# Fitting a helical minibinder to a bacterial SnoaL-like protein

The chemical problem at this site was to cover greasy and charged groups with the same pair of helices. Our target, a bacterial SnoaL-like domain-containing protein, offered strands where V118 and W134 lay among R116, R120 and D132, and a helix bearing A138, L141 and L142. Burying such a surface can pay, provided its polar groups still find partners.

Target sequence: MFRRIPVSSSRAETAPSMDQTAAAAALVERFLVASMVPDPETAGTFMAPDVAITFTGGRKFQHPREATAFNAGRYKWVKKKMERTDVAPGNGETIVYNTGTLYGEWPDGTPFEGNRYVDRFVVRDGKIVKMDVWNDSAERLLTRHGIEA

The starting minibinder, 92 residues long: GEEQIREVRESIKTIEAIKDDITARLRRSMRRYKKKAKGMPPARRKDGLKEVNEVFNDQIEDLEYIFSAAKEELGESLAQLEAELEAARRSQ

Predicted starting complex, target first:
Amino acid sequence: MFRRIPVSSSRAETAPSMDQTAAAAALVERFLVASMVPDPETAGTFMAPDVAITFTGGRKFQHPREATAFNAGRYKWVKKKMERTDVAPGNGETIVYNTGTLYGEWPDGTPFEGNRYVDRFVVRDGKIVKMDVWNDSAERLLTRHGIEA
Amino acid sequence: GEEQIREVRESIKTIEAIKDDITARLRRSMRRYKKKAKGMPPARRKDGLKEVNEVFNDQIEDLEYIFSAAKEELGESLAQLEAELEAARRSQ
């Protein structure tokens, strides 16, 4: 005689399975592809309505359209060369890191490439609920202060 | 399982290598910008050096925060997966 735990209780509230970690990584990659177009409306469909988006320096957004508008002041255009995804399966939430480099043109049209980025995501219930963004911006900030290398 | 454990171990190793690489690049850039600031006119030199230090130290601090979080989160995942595998082996 065997007692079994109901199957329905284990998928949303417990440690994620291999399928759940793969799904979280795929969700994040789809979000990043849409963001990179930029297509912030499609990117927003992968996020929870109350998502917290935080950029380096503590600037906060509630939708990818705000981040796209912010980037329009920083870049003429920018794309990501996505290099790695790393996943921390957890209890009820999956943490996803995506790392790589940026390339594009500065607002004056000067090309750049190779600038590093790190994006951290919290995925819960098939949606991104938190995104933390780190980008290498030292060159841009120092140029605005009149210090050029 | 064992495959997931291997994947998380590789992630920990790789994120540390990525952090070290980015930090080294930021410090090389910081040295270049300090040299530039030291060559400014004497009246501007102190403020230039202060700005270089603030920009790079803020960048490095934010990088360390996100990678420290990553190492902690991956480490906790690994420990949980290892404990589950050990428990499963003992129940056989």
């Amino acid at each position: 005689m065997f007692r079994r735990i109901p199957v329905s209780s284990s998928r949303a509230e417990t440690a994620p399975s291999m399928d759940q970690t793969a799904a979280a990584a795929a969700l994040v990659e789809r979000f990043l592809v849409a963001s990179m177009v930029p297509d912030p409306e499609t990117a927003g469909t992968f996020m929870a309505p109350d998502v917290a988006i935080t950029f380096t320096g503590g600037r906060k957004f509630q939708h990818p359209r705000e981040a796209t508008a912010f980037n329009a002041g920083r870049y003429k255009w920018v794309k990501k060369k996505m290099e790695r995804t790393d996943v921390a399966p957890g209890n009820g939430e999956t943490i996803v890191y995506n790392t790589g480099t940026l390339y594009g043109e500065w607002p004056d049209g000067t090309p750049f490439e190779g600038n590093r980025y790190v994006d951290r995501f919290v995925v819960r219930d098939g949606k991104i609920v938190k995104m933390d963004v780190w980008n290498d911006s030292a060159e841009r900030l120092l140029t605005r202060h009149g210090i050029e290398a | 399982g064992e495959e997931q454990i291997r994947e998380v171990r590789e992630s920990i190793k790789t994120i540390e290598a990525i952090k070290d690489d980015i930090t080294a690049r930021l410090r090389r850039s910081m040295r270049r910008y300090k040299k530039k600031a030291k060559g400014m006119p004497p009246a501007r030199r102190k403020d230039g050096l202060k700005e270089v230090n603030e920009v790079f130290n803020d960048q490095i601090e934010d990088l360390e925060y996100i990678f420290s979080a990553a190492k902690e989160e991956l480490g906790e995942s690994l420990a949980q997966l290892e404990a589950e595998l050990e428990a499963a082996r003992r129940s056989q």

Every structure and change in binding here was computed, and none was confirmed by measurement. Each trial was compared with the parent, the best design up to that point.

Trial 1. The interface after V55I was predicted to be less stable. In the binder's second helix, valine and isoleucine both rested against target A138, L141 and L142. The extra carbon found no new partner, and binder E51 lost its hydrogen bond to target H145, so perhaps the spot was already full.

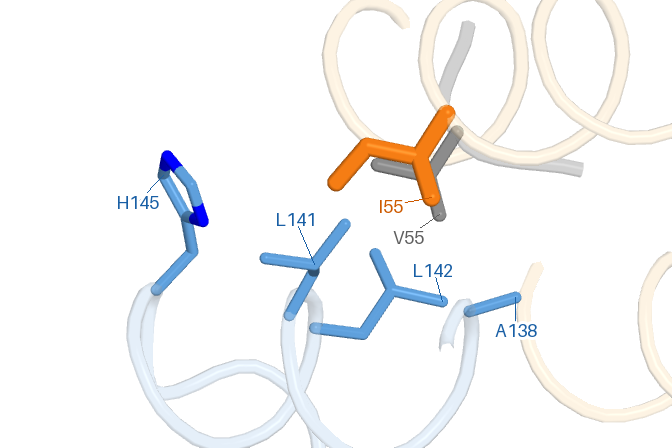
V55I beside target A138, L141, L142 and H145, with the old side chain gray, the new one orange and target residues blue. Here and below, any dashes link polar atoms that lie close in one sampled model; the text counts only contacts that most of the models share.

Trial 2. With E7L/T14N, predicted binding was better. In the first helix, E7 had only grazed target M18, whereas leucine settled against both M18 and V87, suitably greasy partners. N14 kept threonine's contact with target R84 and added a hydrogen bond to D86. Either edit could have helped, and both were carried into the new parent.

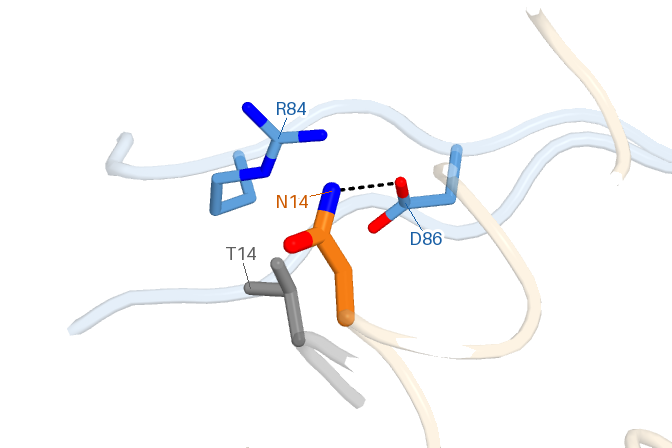
T14N with target R84 and D86.

Trial 3. For L63H, the model gave greatly impaired binding. Leucine in the second helix had lain against target W134, and so did histidine. A polar, rigid ring was probably a poor substitute for an aliphatic side chain on that tryptophan.

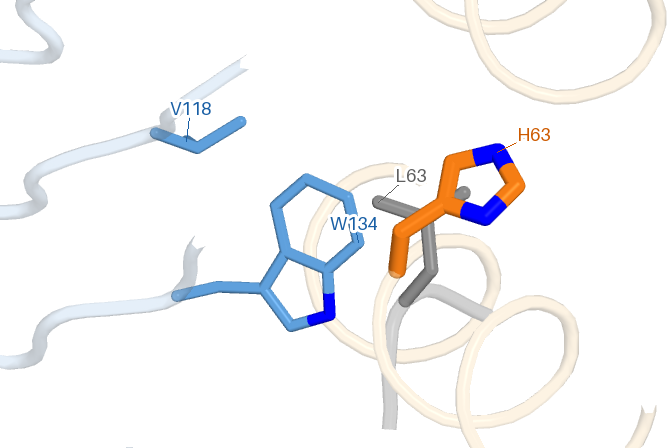
L63H with target V118 and W134.

Trial 4. Introducing E72F had little effect on predicted binding. The second-helix glutamate had touched target V7, while phenylalanine found no lasting partner. That contact seemed dispensable, and the parent stayed.

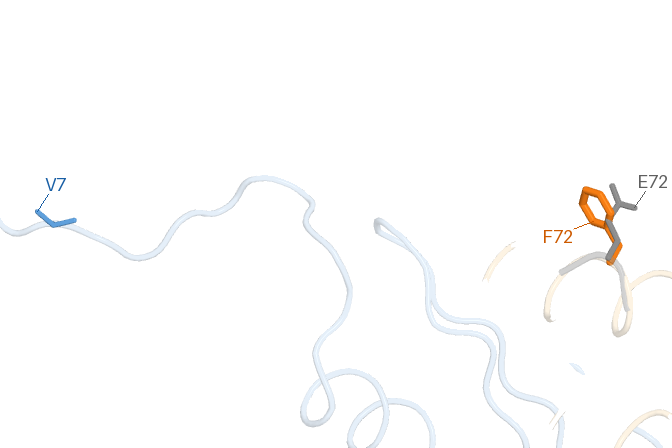
E72F with target V7.

Trial 5. The computed verdict on Q4R/E51K was an impaired binder. In the first helix, Q4 had hydrogen-bonded to target T21 and the backbone of P16 and S17, and leaned on M18; arginine kept only S17 as a partner. In the second, lysine still touched target H145 but lost glutamate's hydrogen bond to it and the contact with L142. Both positive substitutions shed interactions, so either could have been responsible.

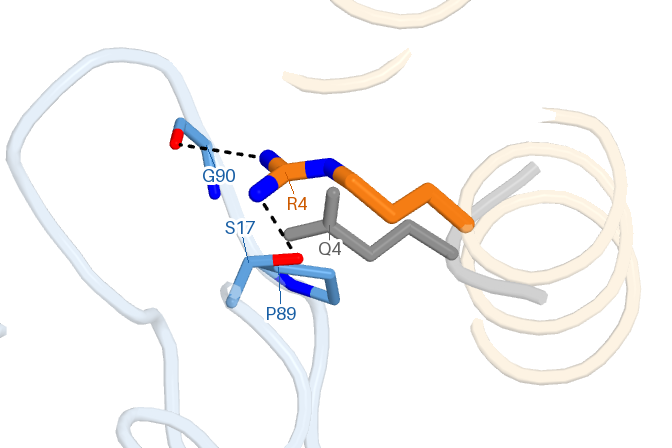
Q4R with target S17, P89 and G90, the old binder laid onto the new pose.

Trial 6. R44Q/V55I was predicted to lower affinity. R44, in the second helix, had hydrogen-bonded to the backbone of target H145, and the shorter glutamine made no stable contact. I55 again had the same three partners as valine. Since V55I had fared worse alone, the cost of R44Q remained uncertain.

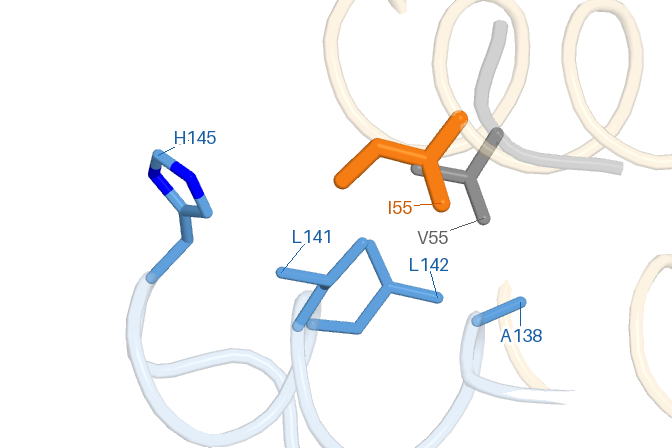
V55I with target A138, L141, L142 and H145.

Trial 7. E76K left the modelled interface less stable. Neither glutamate nor lysine at this second-helix position held on to the target, so direct contacts did not explain the result. Nearby, binder S77 lost touch with target A88, which might reflect an indirect effect of reversing the charge.

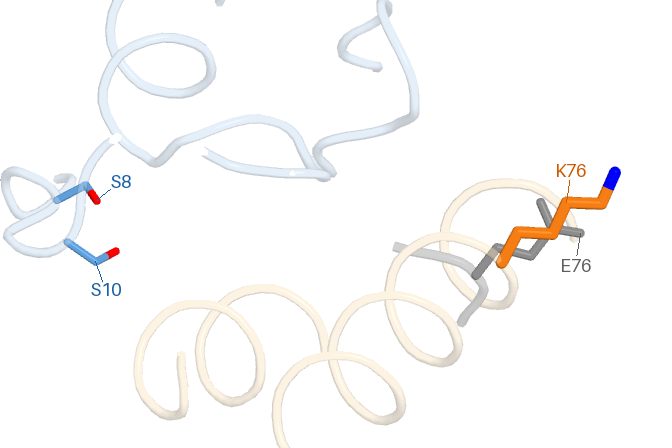
E76K with target S8 and S10.

Trial 8. With L63N, binding was expected to be poorer. Asparagine still met target W134, but with a small polar amide in place of leucine's hydrocarbon. As with histidine, keeping the contact apparently mattered less than its chemistry.

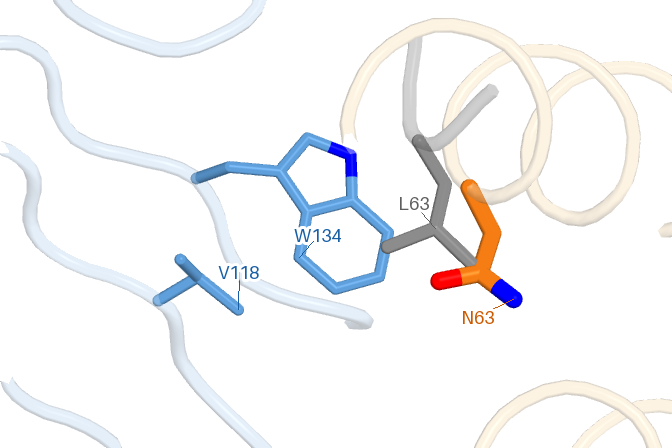
L63N with target V118 and W134.

Trial 9. The model returned essentially unaltered binding for E10N. Both side chains only brushed target R84 from the first helix, so the negative charge had probably contributed little. The edit was not kept.

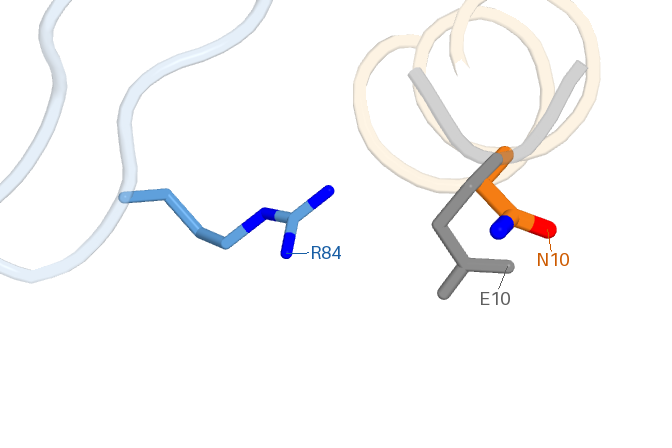
E10N with target R84.

Trial 10. Introducing Q59F/S77N, both in the second helix, severely impaired predicted binding. Q59 had hydrogen-bonded to target D136 and the backbone of N135 and A138. Phenylalanine touched more residues, but of the hydrogen bonds only the one from its own backbone to W134 survived. N77 kept serine's bond to the backbone of target P89, trading contact with A88 for G90. Covering polar groups with a ring unable to bond to them was the likelier culprit, though neither edit was tried alone.

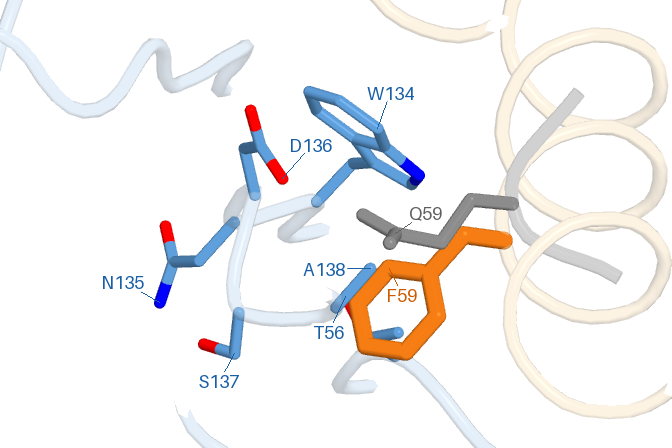
Q59F with target T56, W134, N135, D136, S137 and A138.

Trial 11. Y65E came out as an equivalent binder in the prediction. The second-helix tyrosine had rested on target F2 and R3, and glutamate let go of both. These contacts near the target's N-terminus seemed to count for little, and the parent was retained.

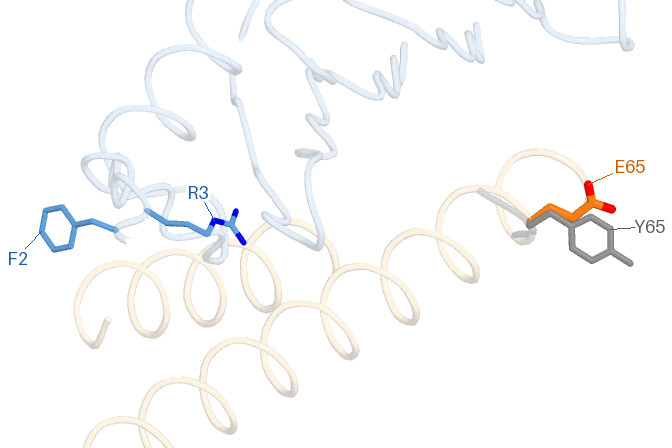
Y65E with target F2 and R3.

Trial 12. A69Y/E73Y was computed to lower affinity. In the second helix, Y69 reached target I95 and R120, where alanine had made only glancing contacts with I5 and Y97. Y73 touched G90 and I95 but gave up glutamate's salt bridge to R120 and hydrogen bond to Y97. The added aromatic surface may not have repaid those polar losses, or the two rings may have crowded the site.

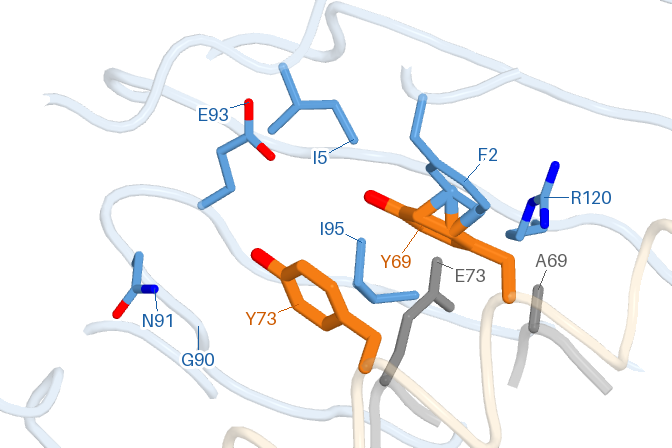
A69Y/E73Y with target F2, I5, G90, N91, E93, I95 and R120.

Trial 13. After R44K/D62N, the interface was predicted to be less stable. Lysine, like glutamine earlier, lost arginine's hydrogen bond to the backbone of target H145, despite keeping the charge. Further along the second helix, N62 rested on target T56, which aspartate had only skimmed. This hinted at a preference for arginine at 44, but that position was never edited alone.

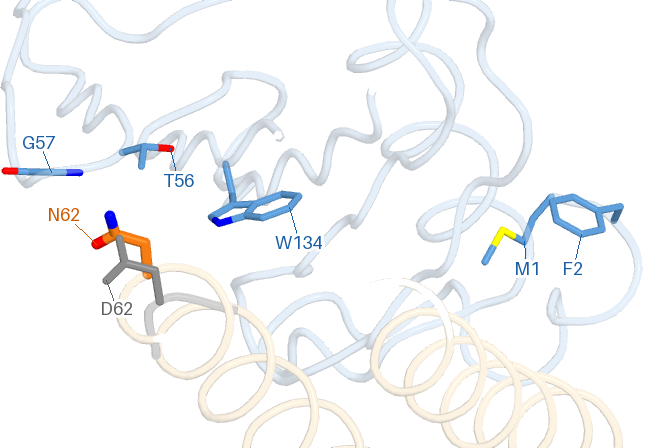
D62N with target M1, F2, T56, G57 and W134.

Trial 14. With L63Y, expected binding was much poorer. Tyrosine kept target W134, reached N135 and D136, and even hydrogen-bonded to the D136 backbone. Those additions did not rescue it. All three replacements were more polar than leucine and the two rings fared worst, suggesting a need for both hydrophobicity and leucine's shape.

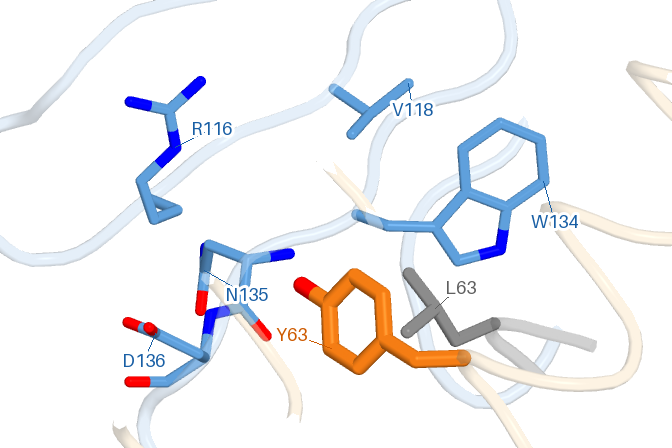
L63Y with target R116, V118, W134, N135 and D136.

Trial 15. For S11T, the model gave improved binding. In the first helix, serine had hydrogen-bonded to target D86 and the backbone of V87. Threonine gave up the first bond, kept the second and nestled against D86, V87 and A88, while binder L7 gained contacts with target A88 and P89. The added methyl probably seated the helix more snugly on this strand. The edit joined E7L/T14N in the new parent.

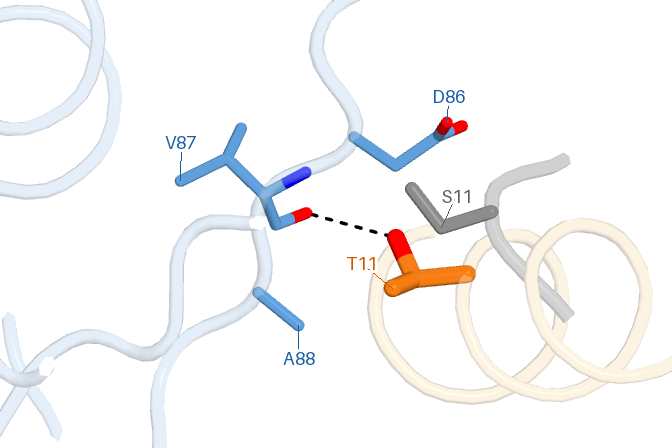
S11T with target D86, V87 and A88.

Trial 16. Introducing Q59E left predicted binding about the same. Glutamate preserved glutamine's hydrogen bonds to target W134 and S137 and added one to the A138 backbone, but brought its charge close to D136. Gain and repulsion may have cancelled, and glutamine stayed.

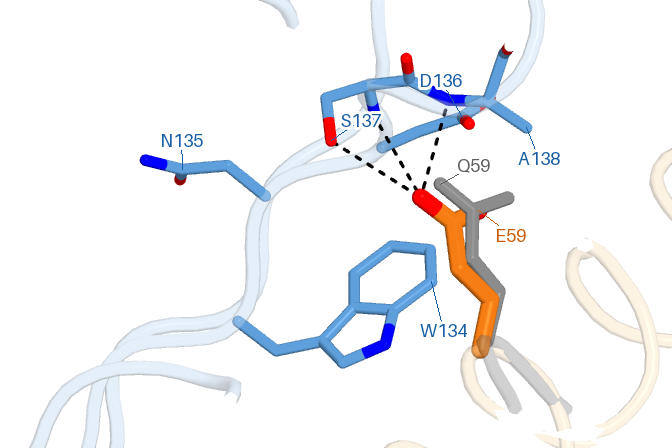
Q59E with target W134, N135, D136, S137 and A138.

Trial 17. The computed verdict on D21E was an equivalent binder. The first-helix aspartate had no persistent contact in this parent, while the longer glutamate formed a salt bridge with target R116. Competition from water may have made that ion pair worth little, and the edit was not adopted.

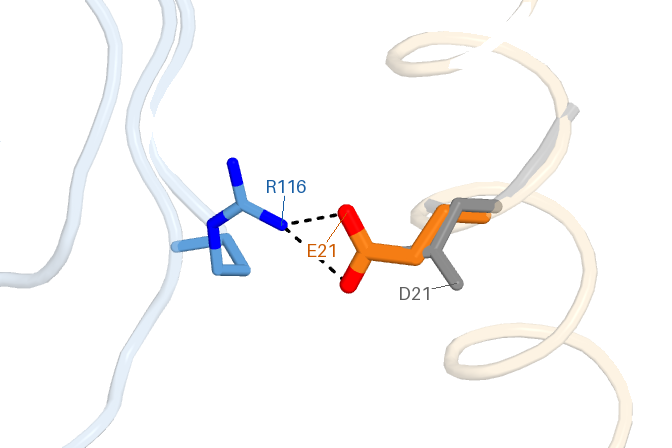
D21E with target R116.

The best design overall was therefore the one from trial 15, carrying E7L/S11T/T14N. It was predicted to bind far better than the start, with a confidently modelled interface.

Final sequence: GEEQIRLVRETIKNIEAIKDDITARLRRSMRRYKKKAKGMPPARRKDGLKEVNEVFNDQIEDLEYIFSAAKEELGESLAQLEAELEAARRSQ

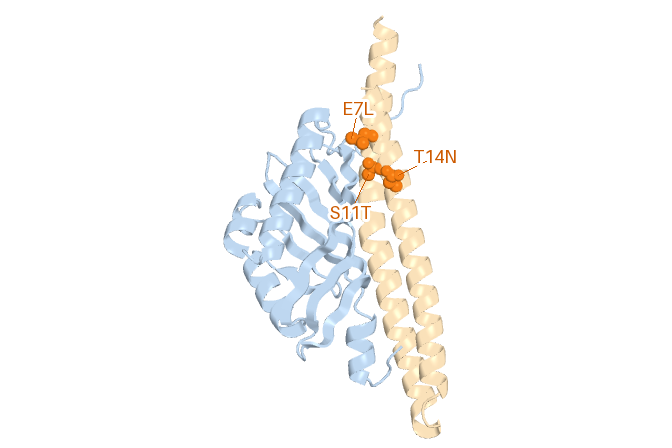
The whole final complex, with the target pale blue, the binder pale orange and side chains that differ from the start as orange spheres.

So what did this target want? On the binder's first helix, the predictions favored threonine at 11 against target D86 to A88, and the pairing of leucine at 7, by M18, with asparagine at 14, bonded to D86. On the second, they favored a compact valine at 55 against A138, L141 and L142, and leucine at 63 on W134. Less certainly, they favored a hydrogen-bonding glutamine or glutamate at 59, by S137. Binder I22, L26, Y33, F56, I66 and F67 supplied further hydrophobic contact but were never varied.

The predictions argued against polar or aromatic replacements at 63, isoleucine at 55 and lysine at 76. Paired edits also suggested keeping Q4, R44, E51 and E73 and avoiding a ring at 59, while 10, 21, 65 and 72 tolerated the changes tried. Overall, they favored side chains that fitted closely and matched their neighbours' chemistry over ones that simply touched more of the target.